Side-chain replacements in a minibinder against a glutamyl-tRNA reductase dimerisation domain-containing protein

Target, a tetrapyrrole biosynthesis protein from candidate-phylum bacteria (possibly a single domain): MTDTSIVTLRQKLEALIVRELEKGLAGDQITGERAHEIANIVLEAVPEDVTDSELVKIIPTLDDKASELAPVVYKILSERDELERTKQLGQLRGMIRSMQNG

Starting binder, 73 residues: MSEEKEEKEEEERRKKKKKKFIEFLIRARGDLEEMLEEVEKSKGKDSSELEEEIKSTIKFIDKLIEDIKKQLS

A model of the two together, with the target as the first chain:
Amino acid sequence: MTDTSIVTLRQKLEALIVRELEKGLAGDQITGERAHEIANIVLEAVPEDVTDSELVKIIPTLDDKASELAPVVYKILSERDELERTKQLGQLRGMIRSMQNG
Amino acid sequence: MSEEKEEKEEEERRKKKKKKFIEFLIRARGDLEEMLEEVEKSKGKDSSELEEEIKSTIKFIDKLIEDIKKQLS
């Protein structure tokens, strides 16, 4: 049952979490035991069948549950803010150009 | 003294956490493989650097799972 190629917010979150754990373990910032705890926290907080709208509310709380996840939370929230700002700026620029006939 | 019981209960909790960590890693591995397929489809941007990052992370996951399974057996 893996014939869909859709990448969800949950899948992106989990990929980023693994990358953060890799960095922490390689740099001796996270112990193996702590990495196990963090993964447990994520599995409990993020159900496999979570919706994107539910996950948007859960992601900001992960930093409180495990401070090692702060970079992941920040990256996701920043990327979502940048995408929204870019869309809004593009719409505004289009309106301005049509007014200037340019 | 029931200090030995507490140590056995904590060891069982650690094994349970390791098994859940493997579960998380397997799920994340599947996520990364799907992301890799998507990156390969989009073609031509920063794809080679991102592809290498994804592949490296998958190798890291495979090594971690192997190491943890040895700890559990």

The site was largely helical. Target Ile17, Val18, Ala39 and Leu43 formed a nonpolar patch, flanked by Arg10, Gln11, Glu14, Arg19, Glu22 and His36. The binder's first helix supplied most contacts, while its second lay against target Val18, Arg19 and Glu22. All structures and outcomes were computed from models of the complex, and none was measured.

Trial 1. Versus the starting design, F21L/E34L was predicted to bind about equally well. In the binder's first helix, leucine at position 21 packed on target His36 and Ala39 as phenylalanine had, while Leu34 gave up glutamate's hydrogen bond to target Gln11. Neither the ring nor that bond appeared essential, and the starting design was retained.

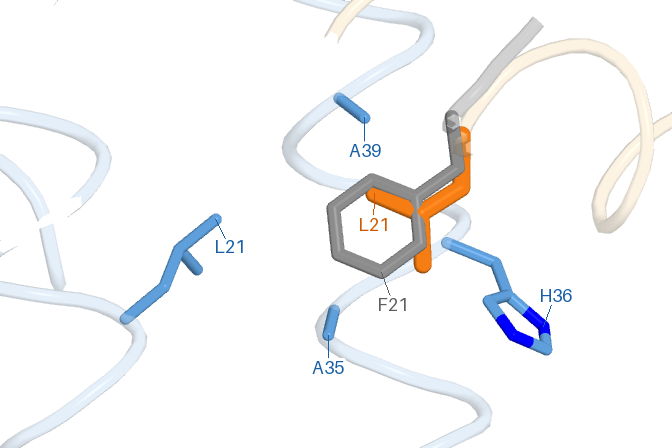
F21L beside target Ala35, His36 and Ala39, with the old side chain gray, the new one orange and target residues blue. In every panel, a dashed line is a polar contact in that particular model; the discussion ignores those that don't recur across predictions.

Trial 2. The T57L variant's predicted binding outperformed the starting design. On the second helix, Thr57 had touched only target Arg19, whereas leucine also reached Ala15 and Val18. The longer, nonpolar side chain probably covered this hydrophobic surface more fully. This single replacement was carried forward.

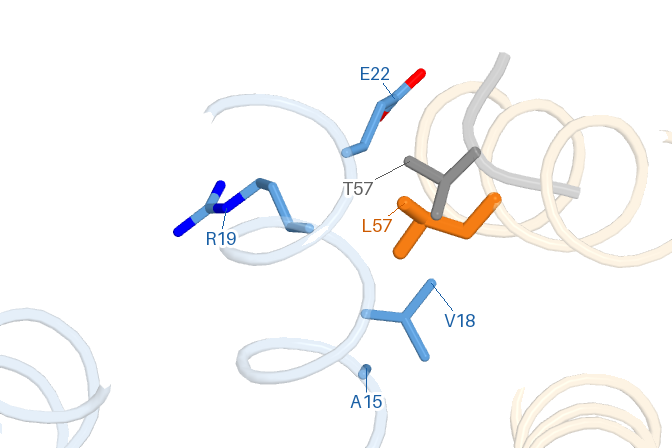
T57L with target Ala15, Val18 and Arg19.

Trial 3. Here F21Y/M35R lowered predicted binding and was discarded. Binder Tyr21 preserved phenylalanine's contacts with target Ala35, His36 and Ala39. Met35, further along the first helix, had rested on target Val7, Gln11 and Ala15, but arginine kept only Val7. A charged group may have suited this mostly nonpolar spot poorly, although the replacements were not separated.

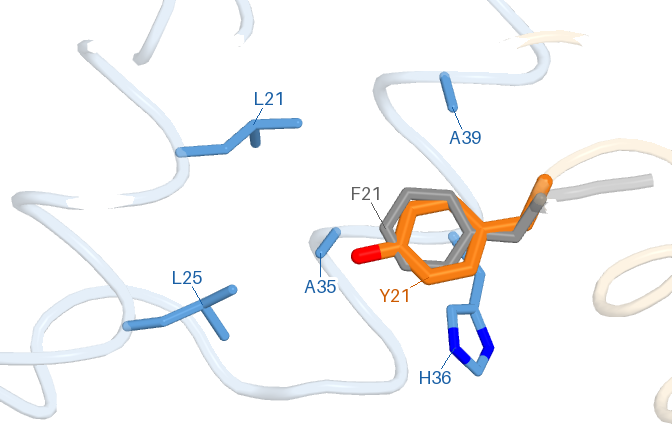
F21Y with target Ala35, His36 and Ala39.

Trial 4. Versus the best design so far, K20T/M35V was predicted to bind far worse and was dropped. Binder Thr20 still packed on target Asn40, as lysine had, while Val35 held target Val7 and Gln11 but lost Ala15. Valine is shorter than methionine, and both new residues are β-branched and less favorable in helices, which may have added to the cost.

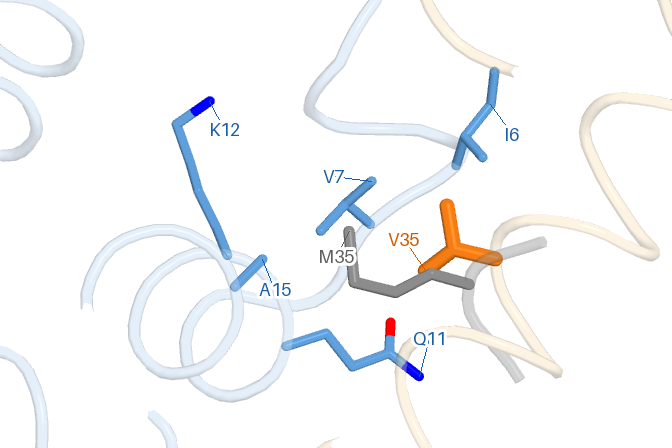
M35V with target Val7, Gln11 and Ala15.

Trial 5. The F24L/L57R variant's predicted binding fell far below the best design so far, and no reliable complex emerged. Binder Phe24 had sat among target Val18, Ala39, Val42 and Leu43, and Leu57 against Ala15, Val18 and Arg19. Shrinking the former could have underfilled the nonpolar patch, while arginine at 57 could have repelled target Arg19. Neither was kept.

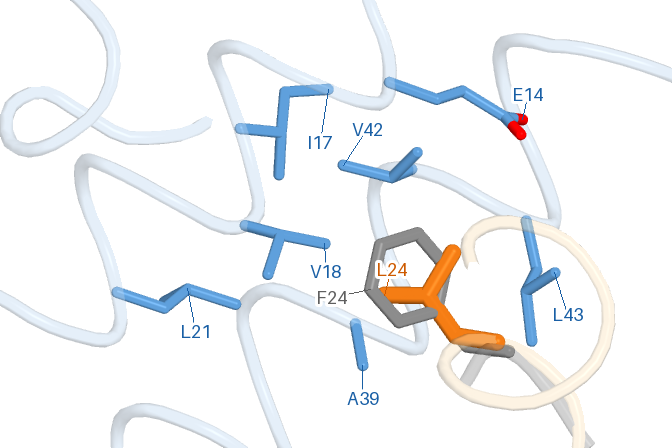
F24L with target Val18, Ala39, Val42 and Leu43.

Trial 6. Here F24M/E38L sharply lowered predicted binding and was set aside. Of phenylalanine's target partners, binder Met24 retained only Leu43, whereas leucine at 38 touched target Ile6 just as glutamate had. The lost packing suggested that a slender, flexible chain was a poor substitute for a broad ring at position 24.

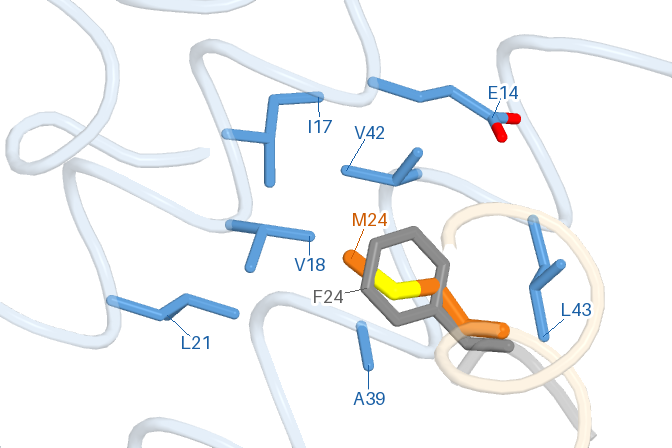
F24M with target Val18, Ala39, Val42 and Leu43.

Trial 7. Versus the best design so far, R27M/F60R was predicted to bind far worse and was rejected, its placement being uncertain. Binder Arg27 had formed a salt bridge with target Glu14 and a hydrogen bond to the Val46 backbone, which methionine's side chain could not replicate. Binder Phe60 had covered target Val18 and Glu22. Either loss could have been responsible.

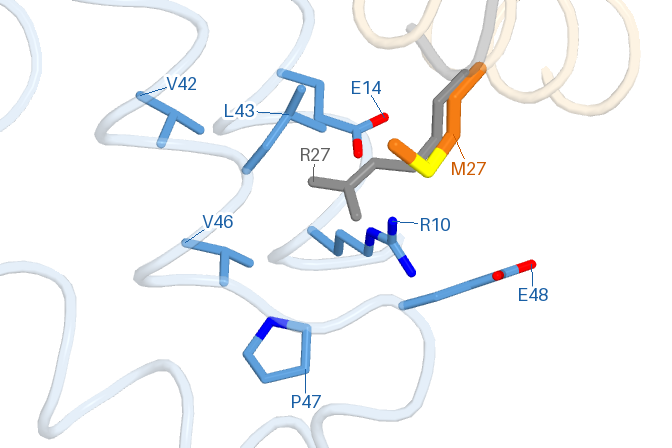
R27M with target Arg10, Glu14 and Val46.

Trial 8. The F21Q/F60Y variant's predicted binding greatly underperformed the best design so far, with no dependable docking. Glutamine put a polar amide where binder Phe21 had met target Ala35, His36 and Ala39, and tyrosine added a hydroxyl to the ring lying on target Val18 and Glu22. Burying either polar group may have been costly, and both were discarded.

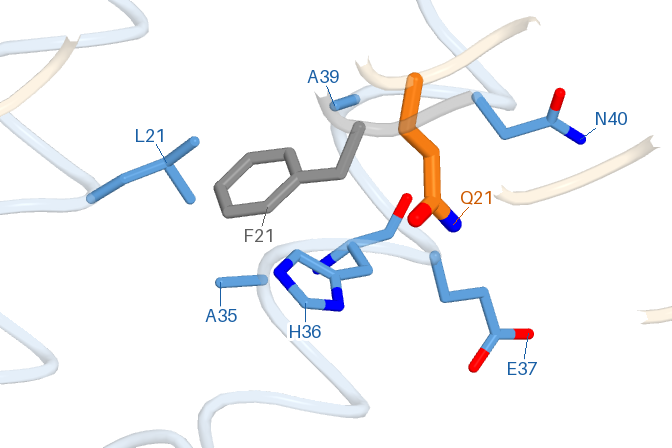
F21Q with target Ala35, His36 and Ala39.

Trial 9. Here R27D/L32Y greatly lowered predicted binding and was not kept. The model could not place the binder with confidence. Aspartate reversed the charge that had paired with target Glu14, plausibly turning attraction into repulsion, and tyrosine may have been too bulky where binder Leu32 had rested on target Ala15.

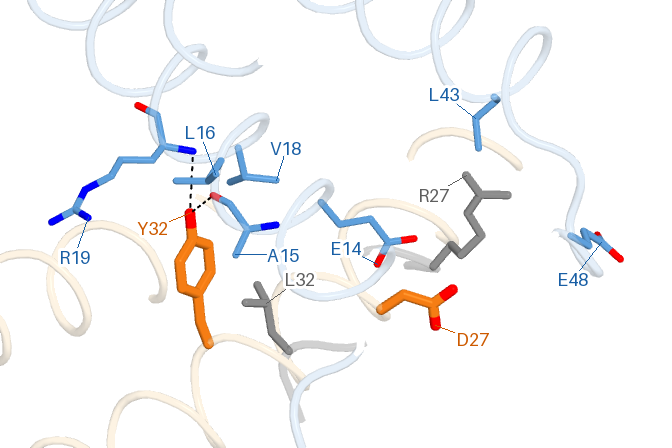
R27D/L32Y with target Glu14 and Ala15.

Trial 10. Versus the best design so far, E38K/L50Q was predicted to bind better, and both replacements were carried forward. Binder Glu38 had touched target Ile6, whereas lysine packed on Val7 and donated a hydrogen bond to Gln11. On the second helix, Leu50 had lacked a stable partner, and glutamine only grazed target Met1, Thr2 and Asp3. Binder Glu53 also gained packing on target Met1. Lysine's reach offered a plausible explanation, but was not tested alone.

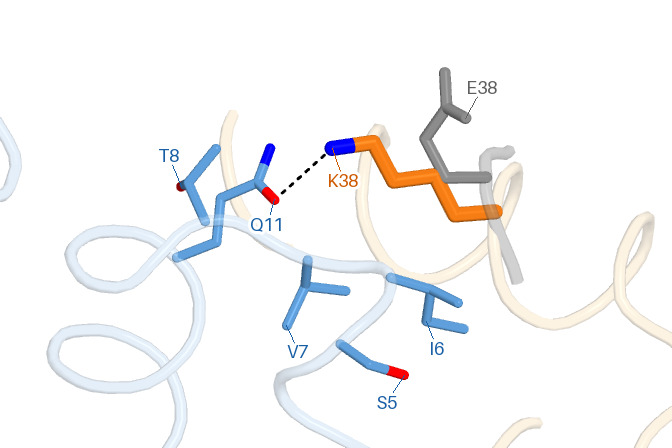
E38K with target Ile6, Val7 and Gln11.

Trial 11. The L57H/F60L variant's predicted binding was far poorer than that of the best design so far. Binder His57 kept leucine's contacts with target Val18 and Arg19 and added a hydrogen bond to Glu22, but Leu60 retained only Glu22, losing Val18. Binder Met35 and Lys38 also lost their contacts with target Gln11. The new bond apparently did not offset these losses, and the pair was dropped.

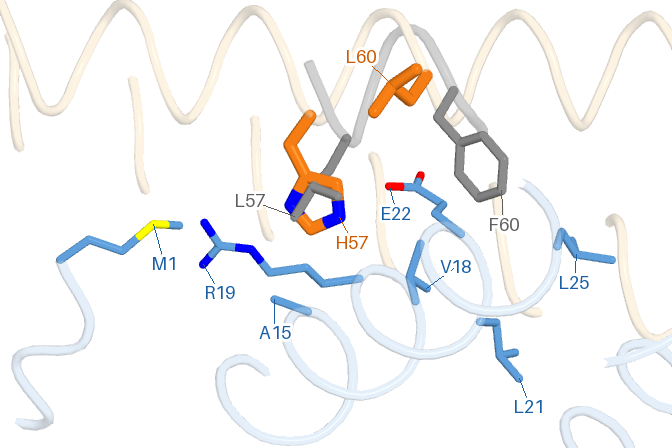
L57H/F60L with target Val18, Arg19 and Glu22.

Trial 12. Here L32R/L57I sharply reduced predicted binding, gave no trustworthy arrangement and was abandoned. Arginine brought a charge to where binder Leu32 had met target Ala15. Isoleucine, although nonpolar, branches closer to the backbone than leucine and may have fitted differently against target Val18 and Arg19. Their contributions could not be separated.

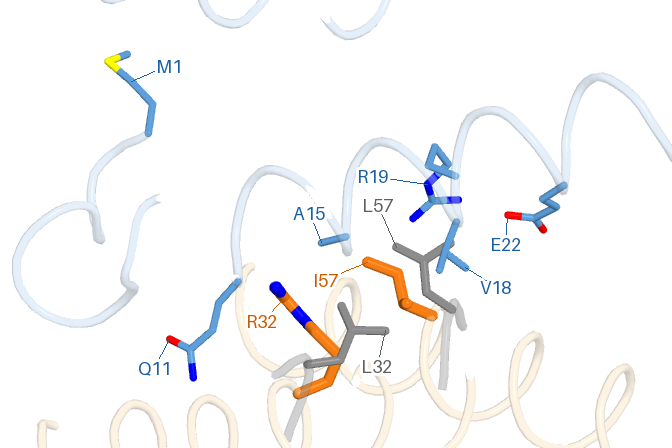
L57I/L32R with target Ala15, Val18 and Arg19.

Trial 13. Versus the best design so far, R27W/D31Y was predicted to bind worse and was rejected. Binder Arg27 and Asp31 had formed complementary salt bridges with target Glu14 and Arg10, respectively. With both replaced by aromatics, the binder adopted a different pose, in which Trp27 brushed target Leu92 and Tyr31 hydrogen-bonded to Gln88. The charged pair may therefore have helped to position the first helix.

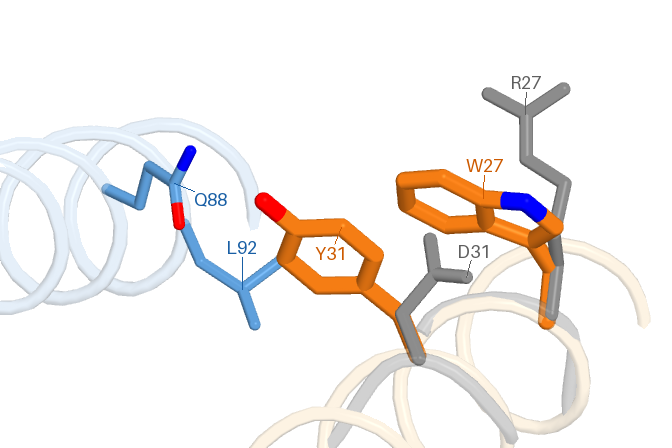
R27W/D31Y with target Gln88 and Leu92, the old binder laid onto the new pose.

Trial 14. The R27W/K38F variant's predicted binding lagged far behind the best design so far, and its position was unresolved. The aromatic replacements removed the charge with which binder Arg27 had engaged target Glu14 and the amine with which Lys38 had bonded to target Gln11. Nonpolar bulk seemed unable to substitute for these polar links, and neither was retained.

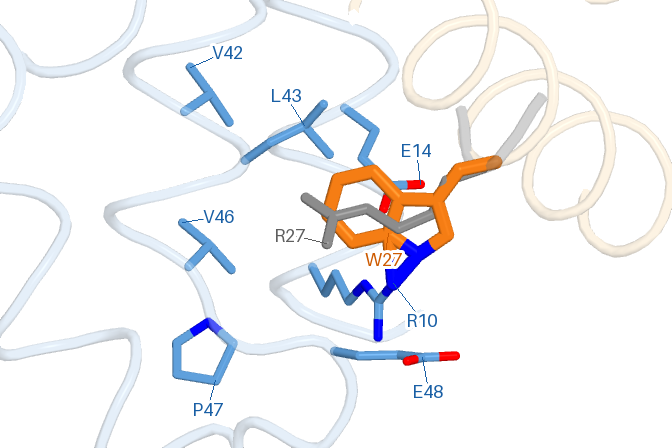
R27W with target Arg10, Glu14 and Val46.

Trial 15. Here F21Y/I61V raised predicted binding, and both replacements were adopted. Binder Tyr21 kept phenylalanine's packing on target Ala35, His36 and Ala39, and Val61 touched target Val18 as isoleucine had. Binder Lys17 gained a backbone hydrogen bond to target Asn40, while Phe24 lost contact with Val18. These shifts did not clearly explain the gain, but tyrosine's acceptance here pointed to M35R as the likelier liability in trial 3.

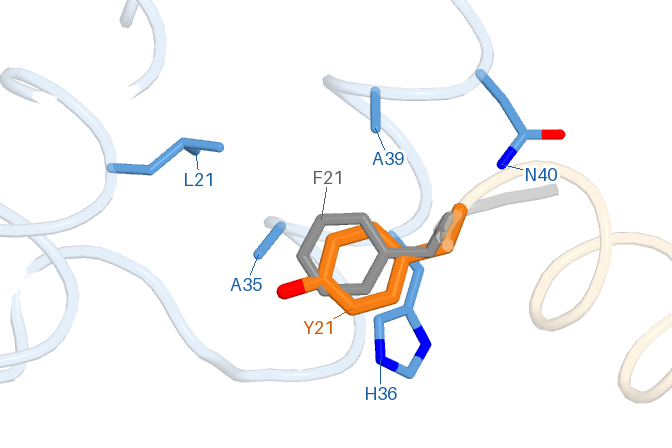
F21Y with target Ala35, His36, Ala39 and Asn40.

Trial 16. Versus the best design so far, K18R/Q50I was predicted to bind worse and was discarded. Binder Lys18 had packed on target His36, which arginine scarcely reached, and Ile50 lost glutamine's faint contact with target Met1 and Thr2. Binder Lys38 exchanged packing on target Val7 for a hydrogen bond to the Ile6 backbone. No single cause stood out.

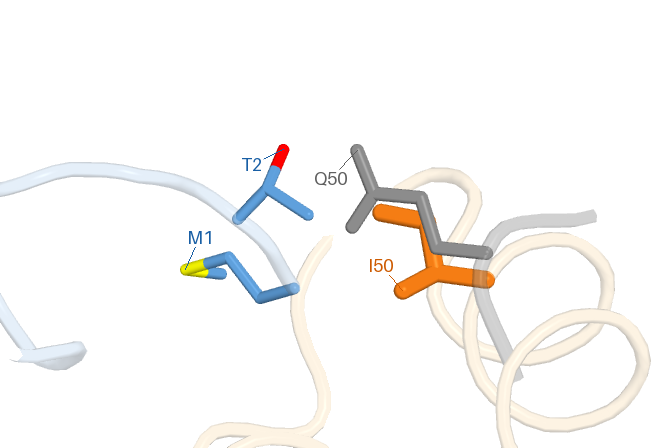
Q50I with target Met1 and Thr2.

Trial 17. The L32N/E53M variant's predicted binding fell well short of the best design so far, a large drop that left no credible pose. Asparagine made the contact with target Ala15 polar, while methionine removed the charge behind binder Glu53's salt bridge to target Arg19. Either change could have loosened the interface, and neither was kept.

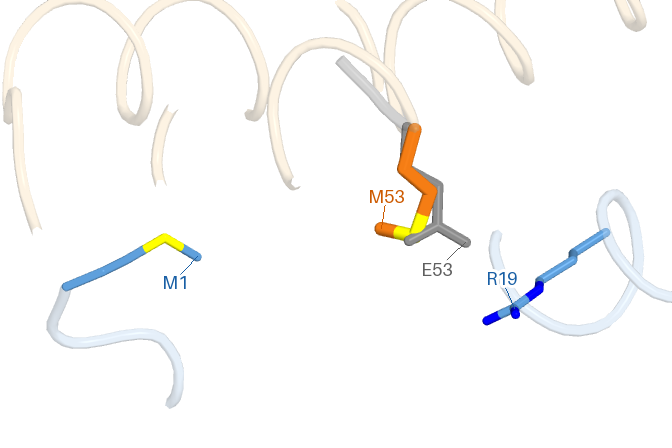
E53M with target Met1 and Arg19.

Trial 18. Here I22L/F24W raised predicted binding, and both replacements were retained. Binder position 22 made no consistent target contact before or after. Trp24 kept phenylalanine's packing on target Ile17, Ala39, Val42 and Leu43, extended it to Glu14, Val18 and Leu21, and hydrogen-bonded to Glu14. The larger indole probably filled the patch better while offering its NH to the acidic rim, although an indirect effect of I22L was not excluded.

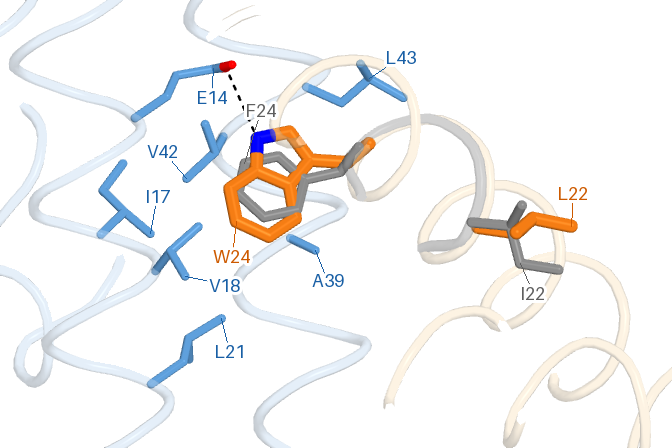
F24W/I22L with target Glu14, Ile17, Val18, Leu21 and Leu43.

The best design overall carried F21Y/I22L/F24W/E38K/L50Q/T57L/I61V. It had a confidently modelled interface and was predicted to bind far better than the start.

Final binder: MSEEKEEKEEEERRKKKKKKYLEWLIRARGDLEEMLEKVEKSKGKDSSEQEEEIKSLIKFVDKLIEDIKKQLS

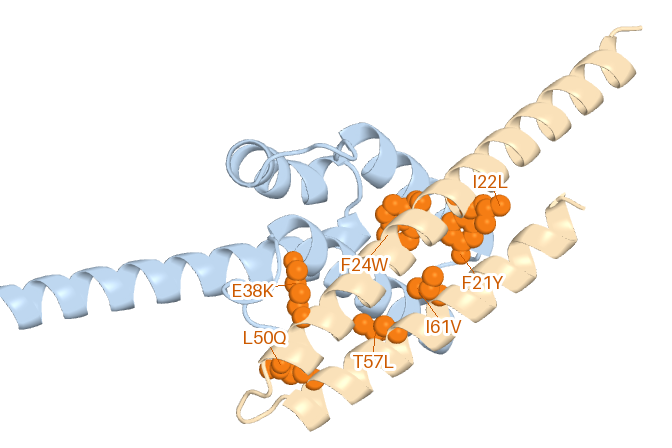
The final complex, with the target pale blue, the binder pale orange and side chains differing from the start as orange spheres.

The predictions favored a large aromatic at binder position 24, preferably tryptophan, on the nonpolar patch around target Ile17, Val18, Ala39 and Leu43. Around it they favored leucine at 57 and phenylalanine at 60 over target Val18, leucine at 32 and methionine at 35 beside Ala15, and tyrosine, phenylalanine or leucine at 21 against His36 and Ala39. At the polar rim, they favored binder Arg27 facing target Glu14, Asp31 facing Arg10, Glu53 facing Arg19 and Lys38 reaching Gln11.

Designs were predicted to fare worse with smaller side chains at 24, 35 or 60, polar or charged ones at 32 or 57, or the salt bridges removed. Only T57L was tested alone, so the other preferences remained inferences from paired replacements and modelled contacts.